The target is TsaE, a bacterial protein required for making the tRNA modification threonylcarbamoyladenosine. Its site is formed mostly by loops, with contributions from strands and a helix, and mixes serines with hydrophobic and charged side chains.

Target sequence: MKIYTYSEEETKILGKIIGEFIKSEGIKVVALYGEMGAGKTVLTKGIASAFGIDEKNIASSSFVIISHYPEHNFYHIDLYRIENITKEDMDLWDYFESGVCVIEWAEKLSELPEKTLKITIDLASENSRIFNLEF

The binder is an antibody Fv with this starting sequence: VH: QVQLVQSGAEVKKPGASVKVSCKASGYTFPGTSMNWMRQAPGQGLEWMGWIDNNTNIKKYADKFQGRVTFTLDTSISTAYMELSRLRSDDTAVYYCARLDDELEVIDYWGQGTLVTVSS VL: DVVMTQSPLSLPVTLGQPASISCRSSQSVLDKNGNTYLHWYLQKPGQSPQLLIYKVSNRFSGVPDRFSGSGSGTDFTLKISRVEAEDVGVYYCMQTGQSEYTFGQGTKLEIK

Backbone model:
Amino acid sequence: MKIYTYSEEETKILGKIIGEFIKSEGIKVVALYGEMGAGKTVLTKGIASAFGIDEKNIASSSFVIISHYPEHNFYHIDLYRIENITKEDMDLWDYFESGVCVIEWAEKLSELPEKTLKITIDLASENSRIFNLEF
Amino acid sequence: QVQLVQSGAEVKKPGASVKVSCKASGYTFPGTSMNWMRQAPGQGLEWMGWIDNNTNIKKYADKFQGRVTFTLDTSISTAYMELSRLRSDDTAVYYCARLDDELEVIDYWGQGTLVTVSS
Amino acid sequence: DVVMTQSPLSLPVTLGQPASISCRSSQSVLDKNGNTYLHWYLQKPGQSPQLLIYKVSNRFSGVPDRFSGSGSGTDFTLKISRVEAEDVGVYYCMQTGQSEYTFGQGTKLEIK
């Protein structure tokens, strides 16, 4: 399923809709794919807002790998700086089972849970984006 | 104030292992990463890798992959670096240094730990 | 791996005169947000390295304003407007923009 947005505000609204959807379907993992500047963090802010998390609390720094929001049982994971991950060096599956995870740069992972919403973000123009949702 | 205090100097034989500790104080330990560097006598700086203090996720420099292990004890705000199968060319001062996630830079370094590997 | 090449490797300077150190990266040191992760450190004799400049041109807290950094692309420069005796040591550039962090070879600054 493909969805288009034409501003950051529209992408945040889409994120909120996705957040409500994953809550209703019991989906715990959202994997985001896309190039630098595609809008993964903007979408994450929208998804987090469905859980009552203020968008200002969602970090954009690539040096912050995992942010935990314990009152909401929500994890924001950014894998931009990680390469050559093995299960022995990192156990993301504990996070996948403990709360809702939104993963930026999910192409860095070789495996994901079966019940994962995959979202690929492409640029259509300077201000427009294409979102391809696969579940 | 931010302070990183490392364990004392070590003398090791070839083939042994060494474990260097780095105790952090003066900042919130979770939410940063600890980097490890070394400097052979009279030589430049060499990066060995990092460990994320919050997640325990690690990156080892390719040169040290398979010989180095980073660990944490978050209950005492201490990072560890263990280097195995030591060789004479592993003689160096080993440093821990924190990455500040706000400035996005390695800003404060430990005092260094001399590891001497000799027969 | 990103190779960081410093020039000169030895820099004798007269007190009160300017100094300039070049650092070139073999490839880009940008991150996903467009930040250039090029930093400068000073290691004074017998001490641990200390941060001077981060992300090309930002002076770290407590660093005198006679130190400045500049550059773009792969070509970066550290300048000292007037060298003082306490500026003696080895200067390193470092990149953290790629997965393998790398240092330049170092530039030894001495008072002649």

All structures and binding outcomes described here come from computational prediction, not from measurement. Residues are numbered sequentially along each chain, and antibody residues are marked heavy or light. Each trial is made from, and compared with, the best design so far, called the template.

Trial 1, heavy Leu99Asn, is predicted to weaken binding greatly. In the template, this CDR-H3 leucine rests against target Phe63, whereas the asparagine variant cannot be placed reliably on the target. Asparagine is similar in size but polar, which suggests that the aromatic ring needs a nonpolar partner here.

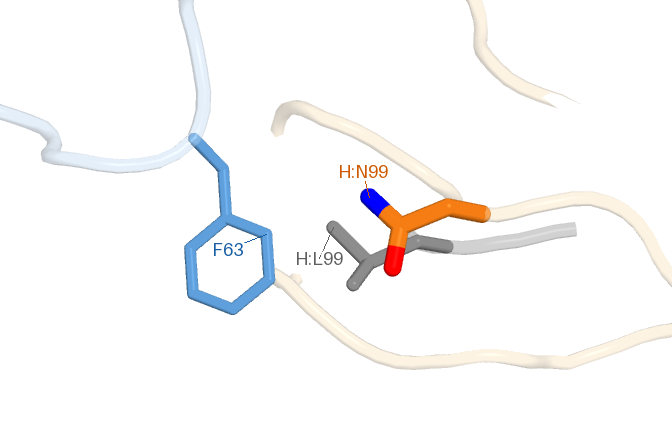
Heavy Leu99Asn is shown beside target Phe63, with the old side chain in gray, the new one in orange and the target in blue. Here and below, any dashes link polar atoms that lie close in one sampled model; only those that persist from model to model count as bonds in the text.

In trial 2, heavy Asp52Ile/Leu99Val, predicted affinity is lower. Heavy Asp52 in CDR-H2 originally lies against target Ile65, and heavy Leu99 against target Phe63, but the variant's complex is too uncertain for new contacts to be read. Valine remains hydrophobic yet may be too short to reach the ring, although its effect cannot be separated from that of the isoleucine.

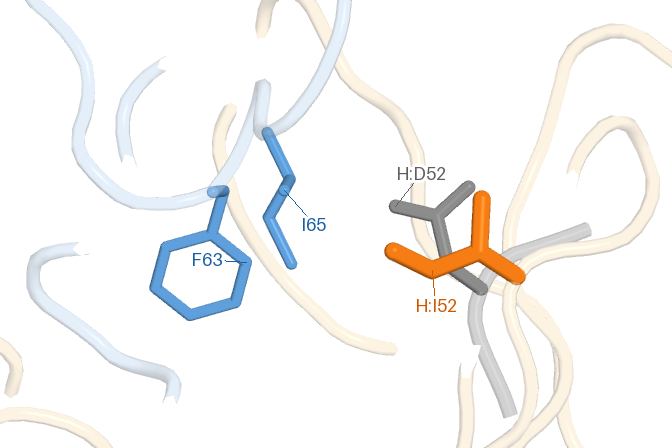
Heavy Asp52Ile is shown with target Phe63 and Ile65.

Trial 3 combines heavy Asn56Thr with light Asp31Asn and is predicted to diminish binding. Heavy position 56 in CDR-H2 only grazes target Asp89 with either side chain. In CDR-L1, light Asp31 forms a salt bridge with target Arg81, while the neutral asparagine instead hydrogen bonds to target Ser62 and contacts Tyr80. Further hydrogen bonds to target Ser61 and Ser62 appear elsewhere without rescuing the design. Removal of the charge is a plausible cause, but neither substitution is tested alone.

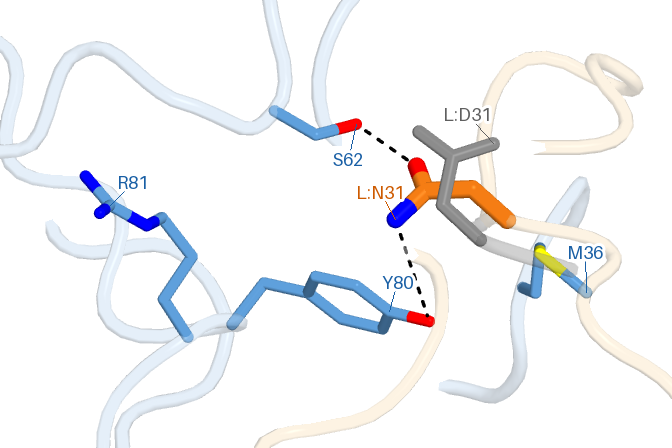
Light Asp31Asn is shown with target Met36, Ser62, Tyr80 and Arg81.

With heavy Leu99Tyr in trial 4, predicted affinity is much lower. The model no longer settles on a dependable complex once the leucine facing target Phe63 is replaced. Tyrosine could in principle stack with that ring, but may be too bulky for the space. Together with the asparagine and valine variants, this suggests that both the shape and the nonpolar character of leucine matter.

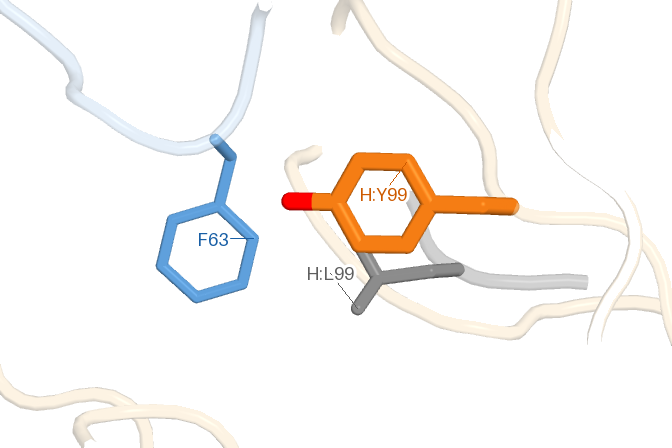
Heavy Leu99Tyr is shown with target Phe63.

Trial 5 introduces light Lys32Asn/Tyr37Arg, which is predicted to weaken binding sharply. Both positions are in CDR-L1. The template's lysine lies against target Met36, Ser62, Tyr80 and Trp105, forms salt bridges with target Asp78 and Glu104, and hydrogen bonds through its backbone to target Tyr80. Light Tyr37 contacts target Phe63. No trustworthy arrangement emerges for the variant. Asparagine lacks the reach and charge of lysine, and arginine brings a charge to a hydrophobic contact, so either could be responsible.

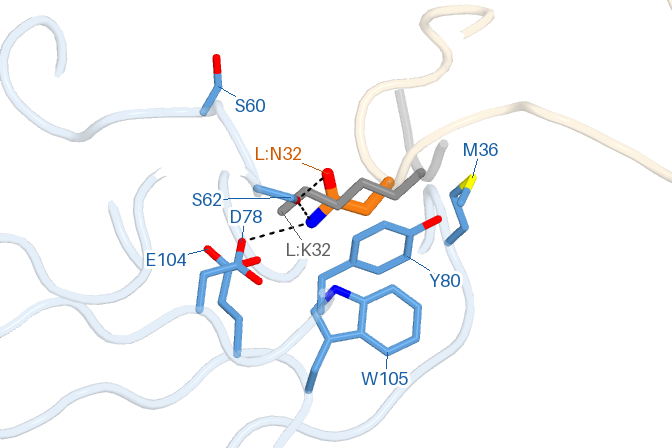
Light Lys32Asn is shown with target Met36, Ser60, Ser62, Asp78, Tyr80, Glu104 and Trp105.

Trial 6, heavy Asp101Phe, is predicted to strengthen binding. The CDR-H3 aspartate contacts target Val64, while phenylalanine reaches both Val64 and Phe63. An aromatic ring probably suits this hydrophobic patch better than a carboxylate, which is costly to withdraw from water. The gain comes even though heavy Ile57 loses contact with target Ile82 and light Asp31 loses its salt bridge to target Arg81. This variant becomes the template.

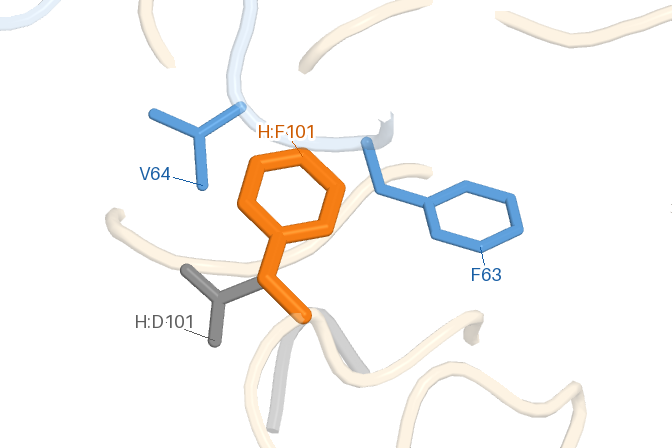
Heavy Asp101Phe is shown with target Phe63 and Val64.

For light Gly97Thr/Ser99Leu in trial 7, predicted affinity is lower. In CDR-L3, the glycine only brushes target Tyr80 and Arg81, and the threonine adds a backbone hydrogen bond to Arg81. The leucine, however, gives up the serine's hydrogen bond to target Glu83 and scarcely reaches Arg81. Contacts around target Ser62 also rearrange, and light Lys32 loses its salt bridge to target Glu104. Removing a polar partner from target Glu83 may explain part of the loss.

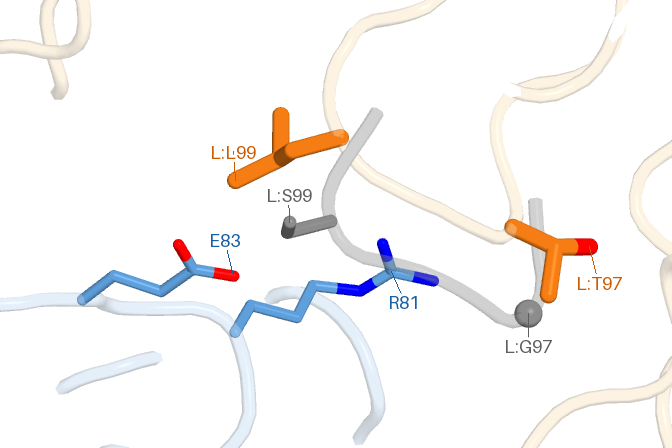
Light Gly97Thr/Ser99Leu is shown with target Arg81 and Glu83.

Trial 8 pairs heavy Pro30Thr with light Tyr101Phe and is predicted to boost binding. Heavy position 30 in CDR-H1 has no persistent target contact before or after. Light position 101 in CDR-L3 sheds a hydroxyl but remains at the fringe of target Phe63 and Arg81. The contacts do not explain the gain, and both substitutions pass into the template together.

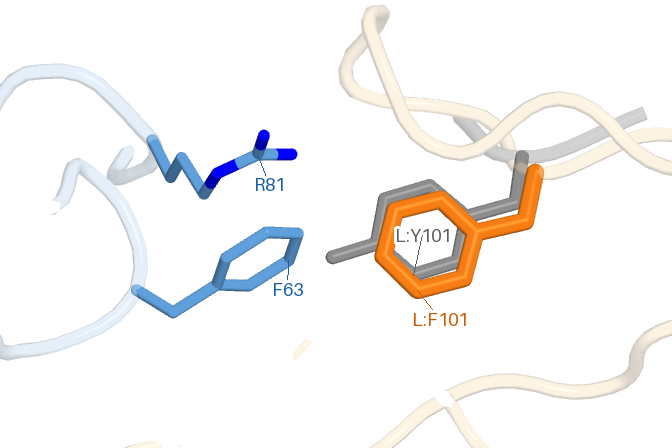
Light Tyr101Phe is shown with target Phe63 and Arg81.

In trial 9, light Lys32Tyr/Gly97Thr leaves predicted affinity about the same. Tyrosine preserves the lysine's packing against target Met36 and Tyr80, but not its salt bridge to Asp78, its contact with Ser62 or its hydrogen bonds to Ser60 and Tyr80. Light Asp31 also loses a hydrogen bond to target Ser62. Meanwhile, light Thr97 again bonds through its backbone to target Arg81, and heavy Ile57 regains target Ile82. These gains and losses may cancel, and the template is retained.

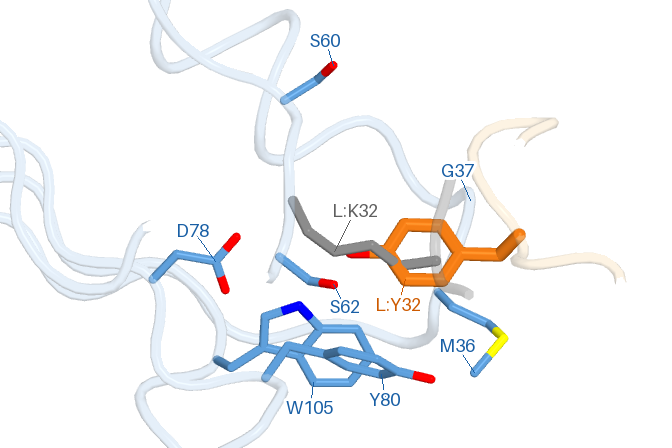
Light Lys32Tyr is shown with target Met36, Gly37, Ser60, Ser62, Asp78, Tyr80 and Trp105.

With light Leu30Val/Tyr37Met in trial 10, predicted affinity is higher. Direct contacts change little: light position 30 in CDR-L1 still skims target Tyr80, and methionine takes the tyrosine's place against target Phe63. Elsewhere, the backbone of heavy Phe101 gains a hydrogen bond to target Ser61, and heavy Glu104 gains one to the backbone of target Ser62, while light Lys32 loses its bond to target Ser60. The slimmer side chains may let CDR-H3 settle against the serines, though neither can be credited alone. Both are carried forward.

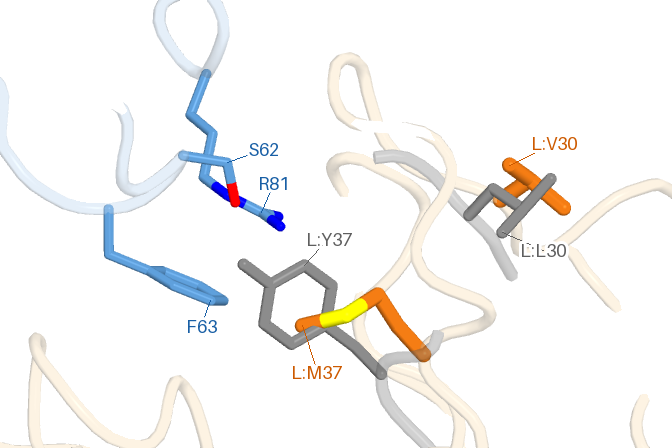
Light Leu30Val/Tyr37Met is shown with target Ser62, Phe63 and Arg81.

Trial 11, heavy Glu104Asn with light Met37Trp, is predicted to diminish binding severely. In CDR-H3, asparagine keeps the glutamate's hydrogen bond to target Ser61 and its contact with Phe63, but loses the packing against Ser61 and the bond to the Ser62 backbone. Tryptophan still meets target Phe63. The backbone bonds from heavy Phe101 to target Ser61 and from light Lys32 to target Tyr80 disappear, although that lysine picks up target Thr41 and Glu104. A shorter polar side chain, a bulkier ring or both may disturb the fit around the serine-rich loop.

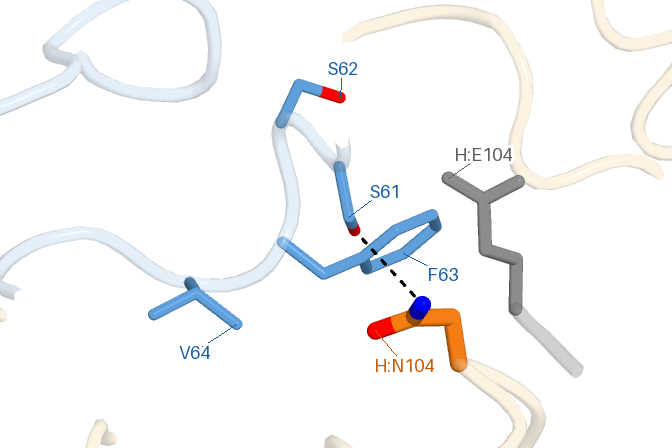
Heavy Glu104Asn is shown with target Ser61, Ser62, Phe63 and Val64.

Trial 12 makes light Lys32Tyr alone, and predicted affinity is lower. The tyrosine lies against target Met36, Ser62, Asp78, Tyr80 and Trp105, and hydrogen bonds to Asp78 and the Ser60 backbone. However, the salt bridge to target Asp78 and the backbone bond to Tyr80 are gone, as are bonds from heavy Phe101, heavy Glu104 and light Asp31 to the target serines. Broader packing apparently fails to repay these polar losses. Light Gly97Thr may have compensated in trial 9, but the templates differ, so this is uncertain.

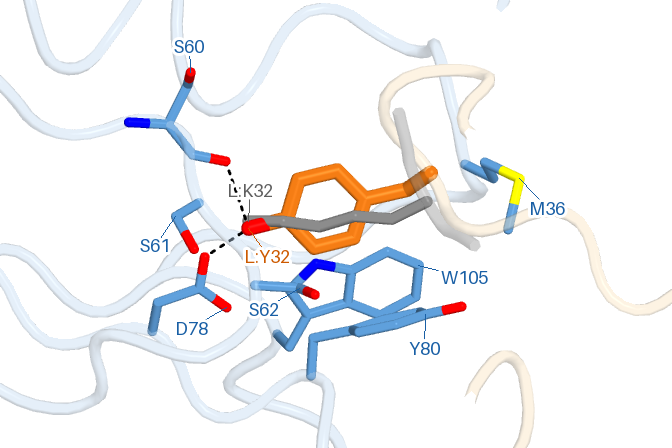
Light Lys32Tyr is shown with target Met36, Ser60, Ser61, Ser62, Asp78, Tyr80 and Trp105.

In trial 13, light Asp31Tyr is predicted to weaken binding greatly. The aspartate in this template hydrogen bonds to target Ser62 and contacts Tyr80. Tyrosine bonds to the Ser62 backbone instead and spreads across target Ser62, Tyr80 and Arg81. Its neighbor, light Lys32, loses its contact with target Ser62 and its backbone bond to Tyr80, and heavy Glu104 no longer packs against target Ser61. The large ring seems to make its contacts at the expense of those around it.

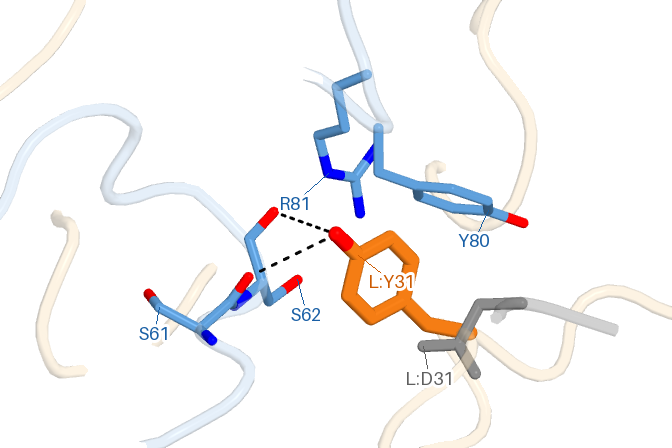
Light Asp31Tyr is shown with target Ser61, Ser62, Tyr80 and Arg81.

Trial 14 combines heavy Thr55Leu with light Asn33Ser and gives lower predicted affinity. In CDR-H2, leucine keeps the threonine's contact with target Ile66 and adds Ile65, but heavy Asp52 loses its own contact with that residue. In CDR-L1, serine preserves the asparagine's hydrogen bond to the target Ser60 backbone. The leucine may merely displace a neighbor, but the contacts offer no clear cause for the decline.

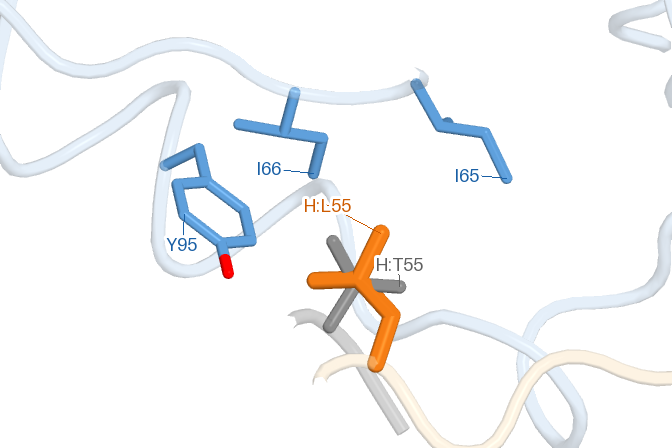
Heavy Thr55Leu is shown with target Ile65, Ile66 and Tyr95.

The best design overall is the template from trial 10, whose predicted affinity is much higher than that of the starting antibody and whose interface is modelled with confidence. It carries heavy Pro30Thr/Asp101Phe and light Leu30Val/Tyr37Met/Tyr101Phe.

Final sequence: VH: QVQLVQSGAEVKKPGASVKVSCKASGYTFTGTSMNWMRQAPGQGLEWMGWIDNNTNIKKYADKFQGRVTFTLDTSISTAYMELSRLRSDDTAVYYCARLDFELEVIDYWGQGTLVTVSS VL: DVVMTQSPLSLPVTLGQPASISCRSSQSVVDKNGNTMLHWYLQKPGQSPQLLIYKVSNRFSGVPDRFSGSGSGTDFTLKISRVEAEDVGVYYCMQTGQSEFTFGQGTKLEIK

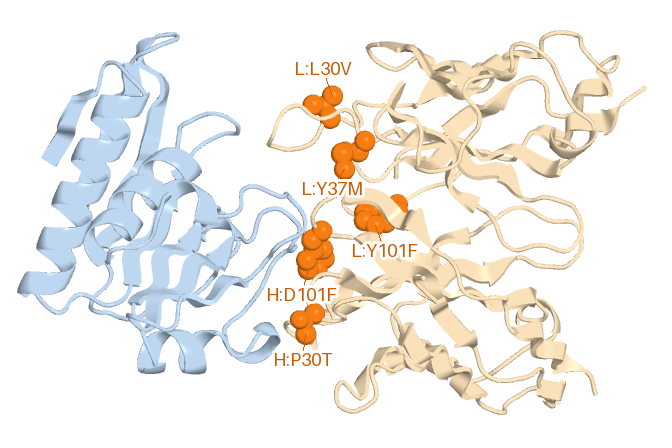
The whole final complex is shown with the target in pale blue, the antibody in pale orange and the side chains that differ from the start as orange spheres.

The predictions favor a binder that surrounds target Phe63 and Val64 with well-fitted nonpolar side chains: leucine at heavy 99, phenylalanine at heavy 101 and methionine at light 37, the last tested only alongside valine at light 30. Beside this patch they favor polar partners, with glutamate at heavy 104 and a small aspartate at light 31 for the target serines, and lysine at light 32 to lie along target Tyr80 and pair with Asp78. The best design also keeps CDR-H2 against target Ile65 and Ile66, and a serine at light 99 bonded to target Glu83.

The predictions argue against polar or bulky replacements at heavy 99 and against tyrosine alone at light 31 or 32. Less certainly, because the evidence comes from paired substitutions, they disfavor shortening heavy 99 or 104, arginine or tryptophan at light 37, and leucine at light 99. Added contacts appear to be a poor trade when they disturb the polar network around target Ser61, Ser62, Asp78 and Tyr80.